Side-chain replacements in an antibody Fv against a CopG domain protein

The target was a ribbon-helix-helix CopG domain-containing protein from Selenomonadaceae, possibly a single domain of it. Its site combined helical surface with neighbouring loops and a short strand.

Target sequence: MRNLQVLLSEEEHKGLEKRAETEGLPLSVYVRSLLLGDEDEFSAAYKEALARVTALAPGTEFNLKSLFGTDWTQSRGTKLTLGRTFYEMVRSSAVPTVKALGKDSSNIMQYKRL

Starting Fv: VH: QVQLQESGPGLVKPSETLSLTCTVSGFLVSKRNWHWVRQAPGKGLEWLGVIFKSGDTEYNTPFTSRLTISVDTSKNQFSLKLSSVTAADTAVYYCARSYTSPMEHWGQGTLVTVSS VL: EIVLTQSPDFQSVTPKEKVTITCRASQSILPLLHWYQQKPDQSPKLLIKHVIYLVSGIPSRFSGSGSGTDFTLTINSLEAEDAATYYCQQAYFWPWTFGQGTKLEIK

Predicted starting complex, target first:
């Protein structure tokens, strides 16, 4: 994985933050969708993950594969990026209804709906 | 507006192959996943299988040896072939569309009777 | 294969009553459960996706709840046009399966 760094003015950065907030996306996800022109596989998967978490009862344990069931058909790159981004959003309390439980014996991150 | 219409023979003899076509209007067949579901008279719904936009298929367990689902992009259609039919295959057959969610568009259904 | 068991199989109901239909899965399917309505001589129609999300155009008297293995479809104030058979369907594991159906009739 490689980082791309872009210098922005404070106003440019705040403008992008506001636009990302309007779309209901983390800033990095929003910026990635703009750069790649591929709006939607990752952004759609992330939005869908949040929607499905909302449908879980408190106390339910899950991982991203089980959350999607037979819809776990995204590209490998999207699955990896989704795994990293979802974990980071949970760890940073941006998804306060979810707690990370650690990885299982197959090295898959497990979560709990709070 | 997306429309799905099933077509094919309404009567099929035992041991022969049941063949149905679903004609898709208002949407490209290459862009979604397409299902066949059936319903025996007075009975519940039975999912038969799906063809994905990738061309891969998933079939319900009892049908893996008898069922083929395929796509014809030039006609914007997809089809079902069910071999070696018996009276137990008498049902209304539905085609349906999905993407990343459940089957949101359905055809009107067509009754197929398996009888001598 | 995941078996979905609905209850009741049949219910005769009065307009304006609250109606509750249950669906129990043979294993956890998380939020991967959908509800369909089928009126006599018609195709099934998707009502609710992923347990709680009402499909556009479906009246707000319909709602869904539950998770894990136990799910409920609720019709808050039954209308005559709601006389139909209702099916739950799981999308957790192949093959997709339906419940056996719950038929609602108007008294």
């Amino acid at each position: 994985m490689r980082n791309l760094q872009v210098l922005l003015s404070e106003e440019e950065h705040k403008g992008l933050e506001k636009r990302a907030e309007t779309e209901g996306l983390p800033l990095s996800v929003y910026v990635r969708s703009l750069l790649l022109g591929d709006e939607d596989e990752f952004s759609a998967a992330y939005k869908e993950a949040l929607a499905r978490v909302t449908a879980l009862a408190p106390g339910t344990e899950f991982n991203l594969k089980s959350l999607f069931g037979t819809d776990w058909t995204q590209s490998r790159g999207t699955k990896l990026t989704l795994g990293r981004t979802f974990y980071e959003m949970v760890r940073s309390s941006a998804v306060p209804t979810v707690k990370a439980l650690g990885k299982d014996s197959s090295n898959i991150m497990q979560y709990k709906r709070l | 507006q997306v429309q799905l219409q099933e077509s094919g023979p309404g009567l099929v003899k035992p041991s022969e192959t049941l063949s149905l076509t679903c004609t898709v209007s208002g949407f490209l067949v290459s862009k979604r996943n397409w299902h066949w579901v059936r319903q025996a008279p007075g009975k519940g719904l039975e999912w038969l299988g799906v063809i994905f936009k990738s061309g891969d298929t998933e079939y319900n367990t009892p049908f893996t040896s008898r069922l083929t689902i395929s796509v014809d992009t030039s006609k914007n259609q997809f089809s079902l072939k069910l071999s070696s039919v018996t009276a137990a295959d008498t049902a209304v057959y539905y085609c349906a569309r999905s993407y990343t969610s459940p089957m949101e568009h359905w055809g009107q259904g067509t009754l197929v009777t398996v009888s001598s | 294969e995941i078996v979905l068991t609905q209850s009741p199989d049949f219910q005769s109901v009065t307009p304006k009553e609250k109606v509750t239909i249950t669906c129990r899965a043979s294993q956890s399917i998380l939020p991967l459960l959908h509800w369909y309505q089928q009126k006599p001589d018609q195709s099934p129609k998707l009502l609710i996706k992923h347990v709680i999300y009402l499909v556009s155009g479906i009246p707000s008297r319909f709602s869904g709840s539950g998770s894990g293995t136990d799910f409920t479809l609720t019709i808050n104030s039954l209308e005559a046009e709601d006389a139909a058979t209702y099916y739950c369907q799981q999308a957790y594991f192949w093959p997709w399966t339906f419940g056996q159906g719950t038929k609602l009739e108007i008294k």

All structures and outcomes described here were predicted by a model, and none was measured in an experiment. Residues are numbered sequentially along each chain, without an antibody numbering scheme.

At the start, the light chain supplied most of the interface. Its CDR-L2 lay along the target helix from Ala51 to Ala55, CDR-L1 reached target Leu56 and Ser66 to Phe68, and CDR-L3 gathered around target Thr70. Heavy-chain Thr100 rested against target Asp71.

1. Light-chain L30V lowered predicted affinity relative to the starting design, which remained the incumbent, or best design so far. In CDR-L1, Leu30 had rested against target Ser66, whereas the valine variant could not be placed reliably. Valine is shorter and branches at the beta carbon, next to the backbone, so it may have fitted this surface less well.

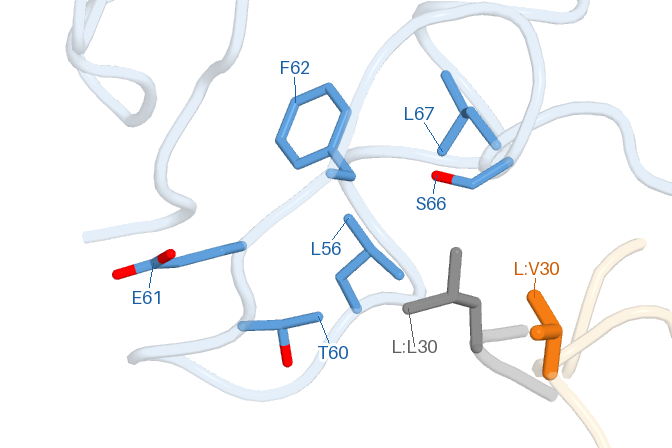
Light-chain L30V near target Leu56, Ser66 and Leu67, with the old side chain in gray, the new one in orange and target residues in blue. Here and below, any dashes link polar atoms that lie close in one sampled model; some don't hold up in repeat predictions, and the text doesn't count them.

2. With light-chain Y53V, computed binding went down sharply. Tyr53 of CDR-L2 had lain against target Ala51 and hydrogen-bonded to its backbone. The variant had no dependable bound structure, but valine lacks both the ring and the hydroxyl, so it probably could reproduce neither interaction.

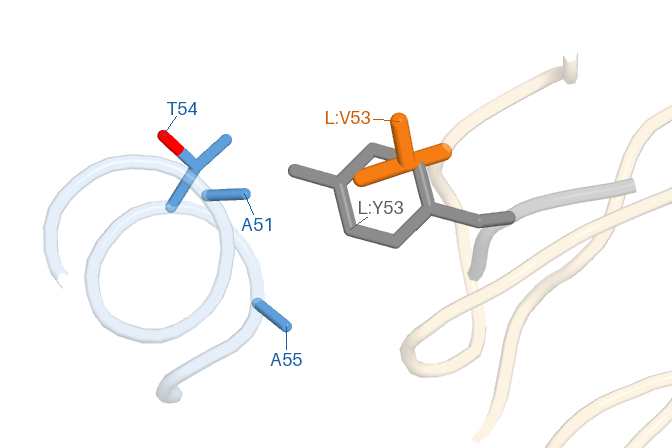
Light-chain Y53V beside target Ala51, Thr54 and Ala55.

3. Light-chain L30I made the design far less likely to bind, by the model. Leucine's contact with target Ser66 gave way to an uncertain binding arrangement. Isoleucine matches leucine in size and is similarly hydrophobic, but is beta-branched like valine, which suggested that shape mattered here.

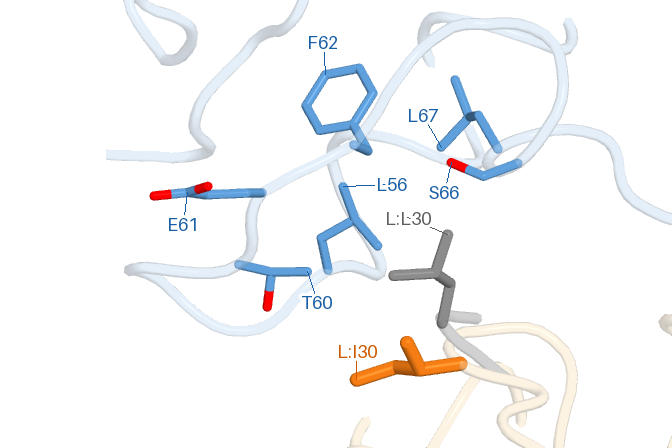
Light-chain L30I with target Leu56, Phe62, Ser66 and Leu67.

4. Light-chain L30H was predicted to weaken binding greatly. The model could not settle on a complex, so no new contacts could be read. A flat, polar imidazole was presumably a poor substitute for the aliphatic tip that leucine had presented to target Ser66.

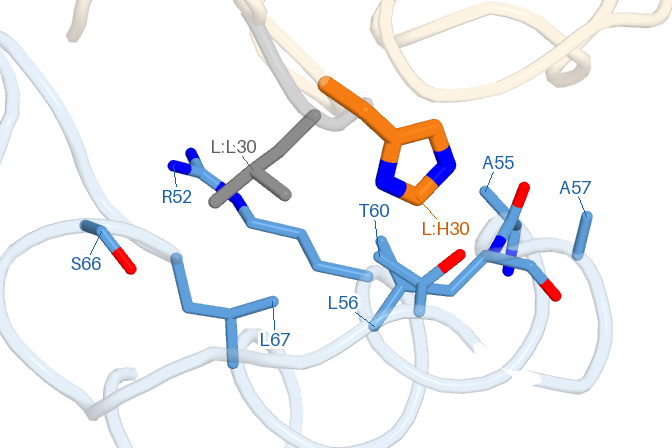
Light-chain L30H, laid onto the earlier design's pose, near target Leu56, Ser66 and Leu67.

5. Predicted affinity was lower with light-chain L32V. Leu32 of CDR-L1 had leaned on target Phe68, and the variant's placement was doubtful. Valine ends one bond nearer the backbone and may have fallen short of this part of the target.

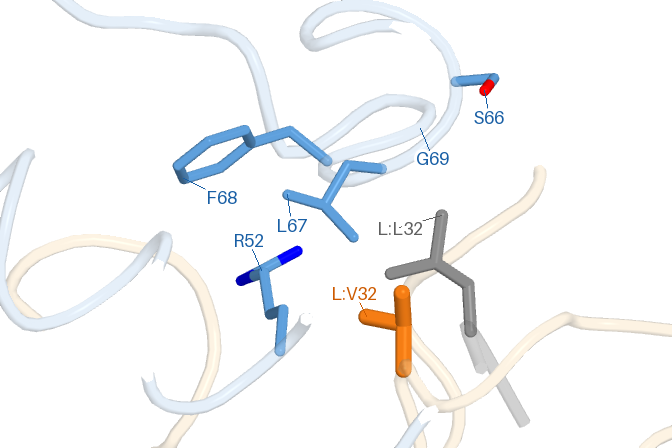
Light-chain L32V facing target Ser66, Leu67 and Phe68.

6. Light-chain Y92S sent computed binding far down. In CDR-L3, Tyr92 had covered target Ser66, and with serine no trustworthy complex emerged. Serine keeps a hydroxyl but gives up the ring, so the loss of reach and packing surface was a likely cause.

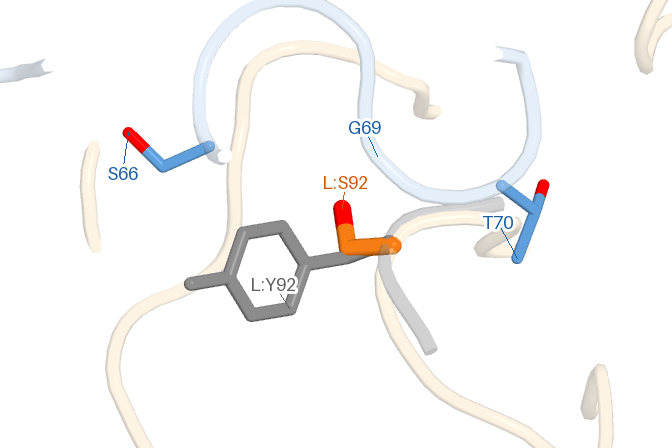
Light-chain Y92S, superimposed on the earlier design's pose, with target Ser66, Gly69 and Thr70.

7. Light-chain W94N gave much lower predicted affinity, and the starting design stayed the incumbent. Trp94 of CDR-L3 had sat against Thr70 in a target loop, while the variant's contacts were unresolved. A small amide probably could not replace the broad face of the indole.

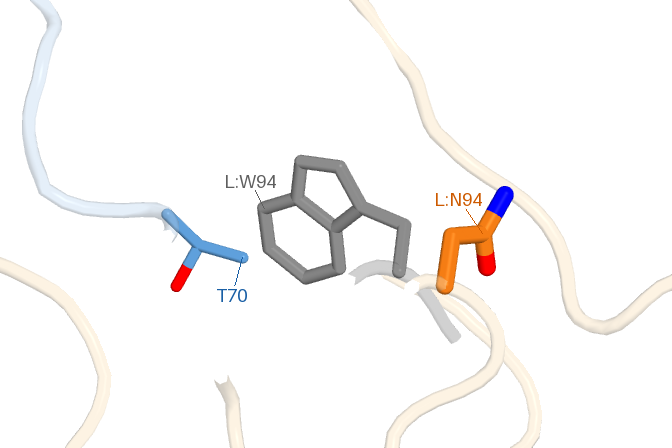
Light-chain W94N, laid onto the earlier design's pose, beside target Thr70.

8. Light-chain W96L was predicted to strengthen binding, and the variant became the incumbent. Trp96 of CDR-L3 had hydrogen-bonded to target Thr70, and leucine packed against that residue instead. Threonine offers a methyl group as well as a hydroxyl, so it can accept a nonpolar neighbour. A more comfortable fit may have outweighed the lost hydrogen bond.

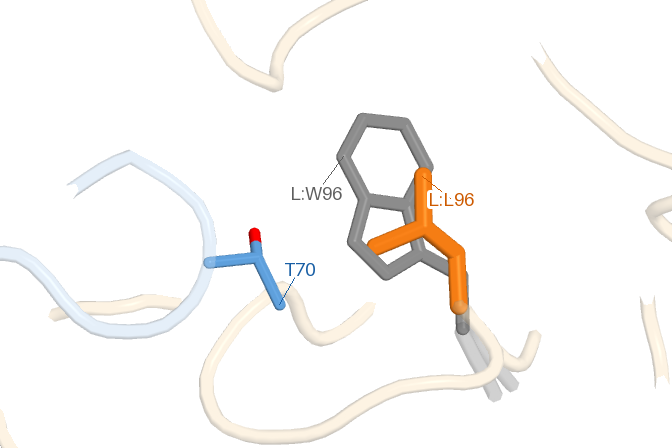
Light-chain W96L next to target Thr70.

9. Light-chain L30I, now made alongside light-chain Leu96, again left the design far less likely to bind, by the model. In this incumbent, light-chain Leu30 touched target Leu56 as well as Ser66, but the isoleucine variant could not be positioned with confidence. The same result in a second background supported the inference that beta branching suited this position poorly.

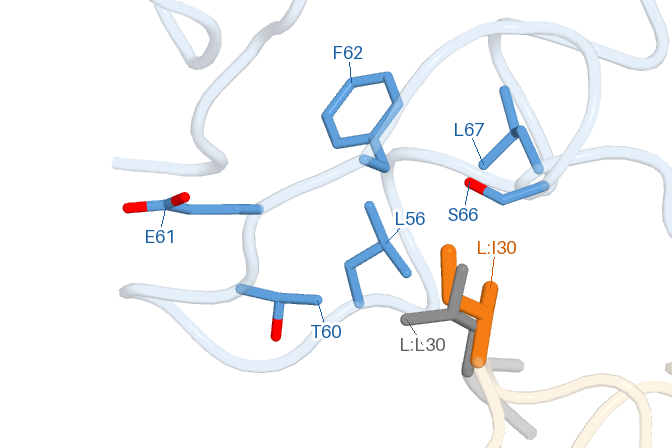
Light-chain L30I among target Leu56, Phe62, Ser66 and Leu67.

10. Computed binding went down steeply with light-chain I52Y+Y92K. Light-chain Ile52 had nestled against target Thr54 and Ala55, and light-chain Tyr92 against target Ser66. The double variant gave no reliable complex. Tyrosine may have crowded the helix, or lysine may have put a charge where a ring fitted better, but the trial could not separate these effects.

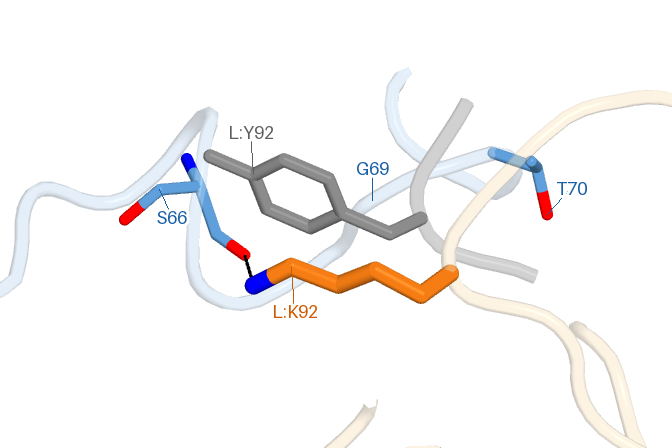
Light-chain Y92K near target Ser66, Gly69 and Thr70.

11. Light-chain Y53I lowered predicted affinity by a wide margin. Tyrosine had provided packing and a backbone hydrogen bond at target Ala51, and where isoleucine would sit was uncertain. Although larger than the valine tried earlier, it also lacks a hydroxyl and a ring, so hydrophobicity alone seemed insufficient.

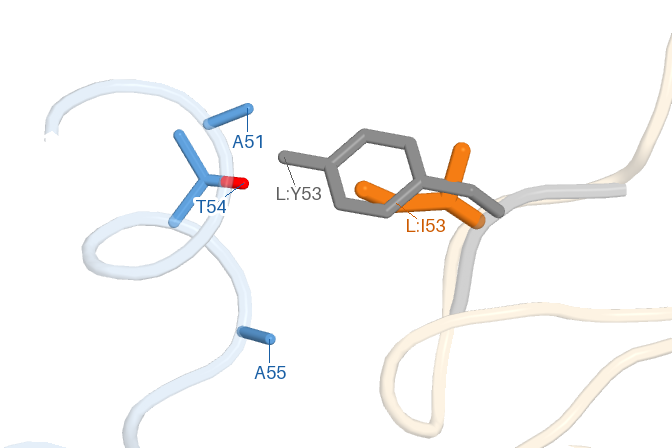
Light-chain Y53I alongside target Ala51, Thr54 and Ala55.

12. Light-chain Y53D was predicted to weaken binding severely, leaving the W96L design as the incumbent. No credible arrangement replaced tyrosine's contacts with target Ala51. Aspartate is polar, but it is short and normally cannot donate a hydrogen bond. Together, the replacements here suggested a need for tyrosine's combination of reach, flat surface and hydroxyl.

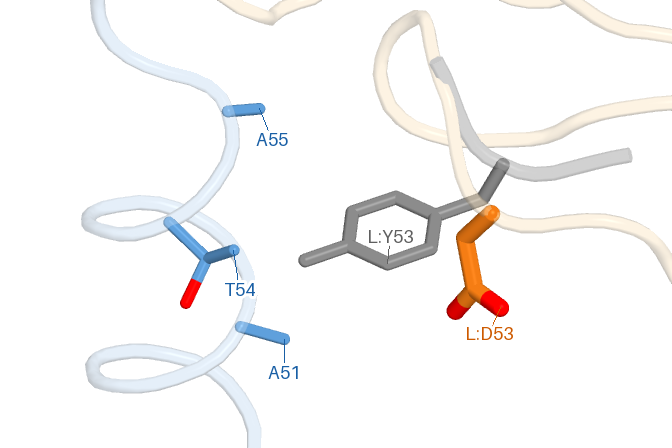
Light-chain Y53D with target Ala51, Thr54 and Ala55.

13. With light-chain P31A, computed binding went up, and the replacement joined W96L in the incumbent. Just beforehand, Pro31 of CDR-L1 had contacted target Ala55 and Leu56. Alanine kept only the Ala55 contact, while light-chain Ser67 came to rest on target Ala57. Removing the proline ring may have let the loop settle differently, since the reduced local contact did not itself explain the gain.

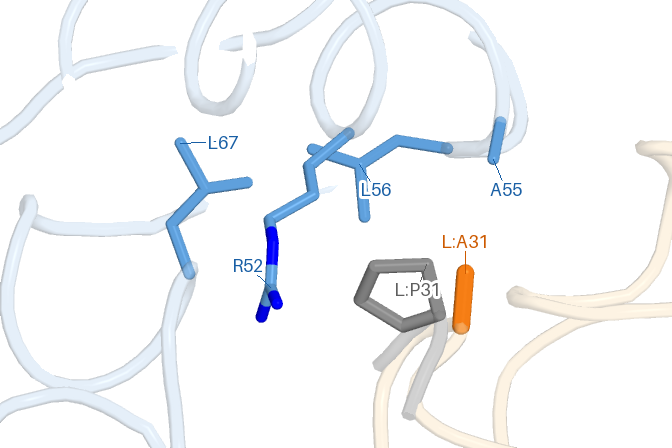
Light-chain P31A near target Arg52, Ala55, Leu56 and Leu67.

14. Heavy-chain S101G + light-chain L32N made the design more likely to bind, by the model, and both replacements were carried forward. In CDR-H3, Ser101 had made a backbone hydrogen bond to target Asp71, whereas glycine only grazed target Arg52 and Asp71. Light-chain position 32 exchanged packing against target Phe68 for a hydrogen bond to the backbone of target Ser66. Elsewhere, heavy-chain Lys53 gained a salt bridge with target Glu41, and heavy-chain Thr100 gained packing against target Glu48 and a bond from its own backbone to target Arg52. The contact between light-chain Ser67 and target Ala57 was lost. Asparagine has roughly leucine's reach with a polar tip, and glycine may have freed CDR-H3 to shift, but neither replacement was tested alone, so neither could take the credit.

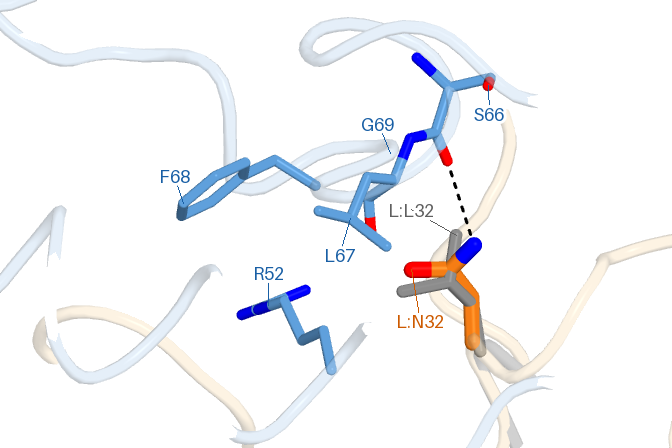
Light-chain L32N beside target Ser66, Leu67 and Phe68.

15. Predicted affinity was lower after heavy-chain G101H, so the incumbent kept its glycine. Histidine only brushed target Asp71 and lost glycine's faint contact with target Arg52. So small a change in contacts explained little, although a side chain here may have restricted the loop's shape.

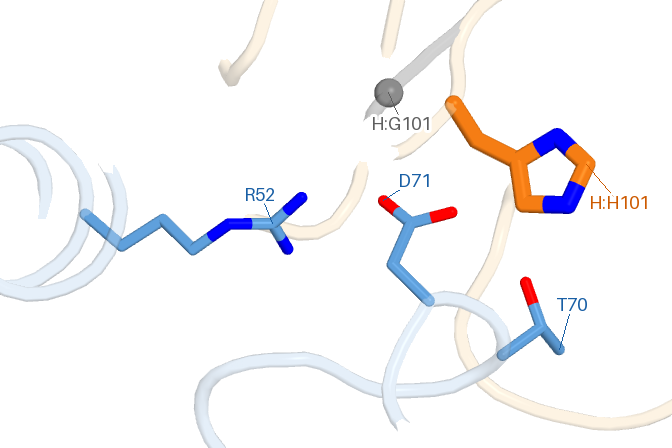
Heavy-chain G101H with target Arg52, Thr70 and Asp71.

16. Heavy-chain G101I drove computed binding far down. Where glycine had made only glancing contact, isoleucine packed against target Thr70 and Asp71 and formed a backbone hydrogen bond to the latter. However, a salt bridge between heavy-chain Lys31 and target Glu39 disappeared. The added bulk may have displaced the heavy chain, gaining local contact at a greater cost elsewhere.

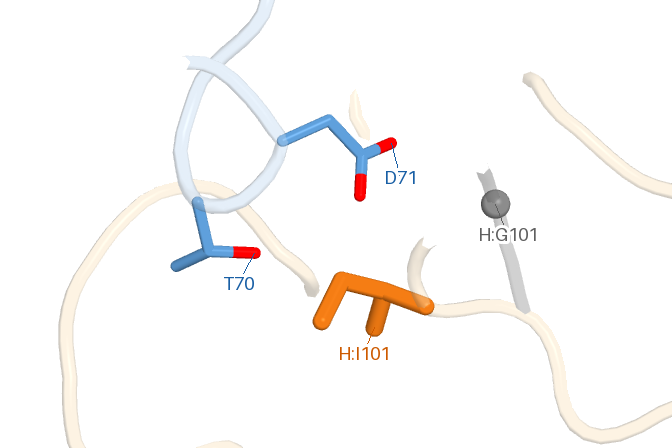
Heavy-chain G101I near target Thr70 and Asp71, with the old binder laid onto the new pose.

17. Light-chain N32Y+I52T was predicted to weaken binding greatly, and the incumbent stood. Light-chain Asn32 had bonded to the backbone of target Ser66, and light-chain Ile52 had lain against target Thr54 and Ala55. The variant's binding geometry was uncertain. Tyrosine may have been too large for the asparagine's space, and threonine too small or polar for the helix surface; either or both could have been responsible.

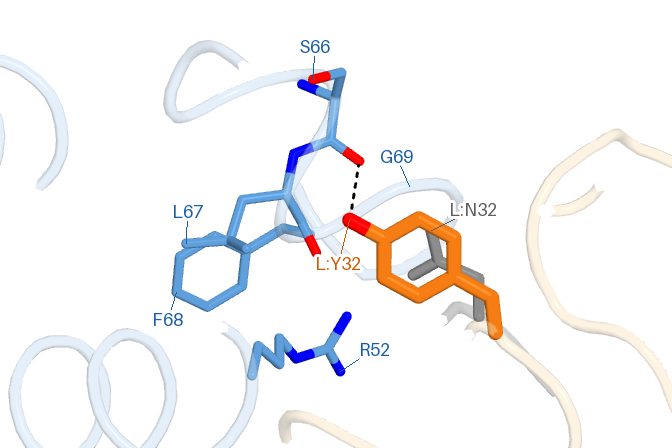
Light-chain N32Y facing target Arg52, Ser66 and Phe68.

The best design overall came from trial 14 and carried heavy-chain S101G with light-chain P31A+L32N+W96L. Its predicted affinity was far higher than that of the starting design, and its interface was modelled with confidence.

Final Fv: VH: QVQLQESGPGLVKPSETLSLTCTVSGFLVSKRNWHWVRQAPGKGLEWLGVIFKSGDTEYNTPFTSRLTISVDTSKNQFSLKLSSVTAADTAVYYCARSYTGPMEHWGQGTLVTVSS VL: EIVLTQSPDFQSVTPKEKVTITCRASQSILANLHWYQQKPDQSPKLLIKHVIYLVSGIPSRFSGSGSGTDFTLTINSLEAEDAATYYCQQAYFWPLTFGQGTKLEIK

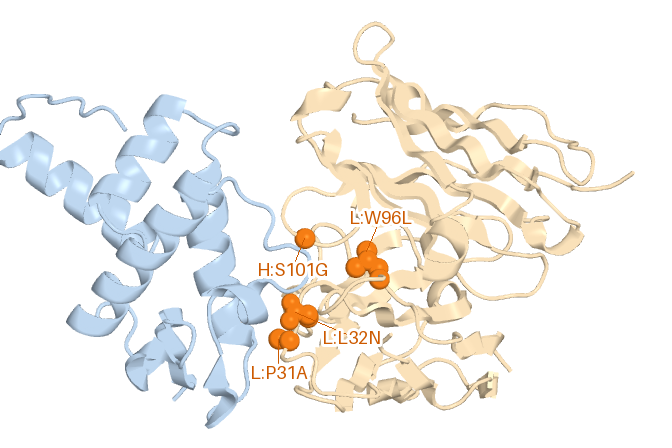
The whole final complex, with the target in pale blue, the binder in pale orange and the side chains that differ from the start as orange spheres.

Against this target, the predictions favored an interface carried mainly by the light chain. Along the target helix from Ala51 to Ala55, they favored light-chain Tyr53 for its ring and hydrogen bond. Beside it, light-chain Ile52 supplied nonpolar packing and light-chain His50 bonded to target Glu48 and Arg52, though neither was varied alone. Around target Ser66, the preferred light-chain residues were leucine at 30, an aromatic tyrosine at 92 and, as part of a paired change, asparagine at 32, with a small alanine at 31 facing target Ala55. Target Thr70 was best served by a broad tryptophan at light-chain 94 and a smaller, aliphatic leucine at 96, alongside hydrogen bonds from the backbone of light-chain Ala91.

On the heavy chain, the favored design had glycine at 101, Thr100 against target Glu48 and Arg52, Phe52 against target Thr73, and Lys31 and Lys53 paired with target Glu39 and Glu41. The predictions argued against beta-branched residues or histidine at light-chain 30, valine at light-chain 32, loss of the aromatic side chains at light-chain 53, 92 and 94, and bulk at heavy-chain 101, even when that bulk added contacts.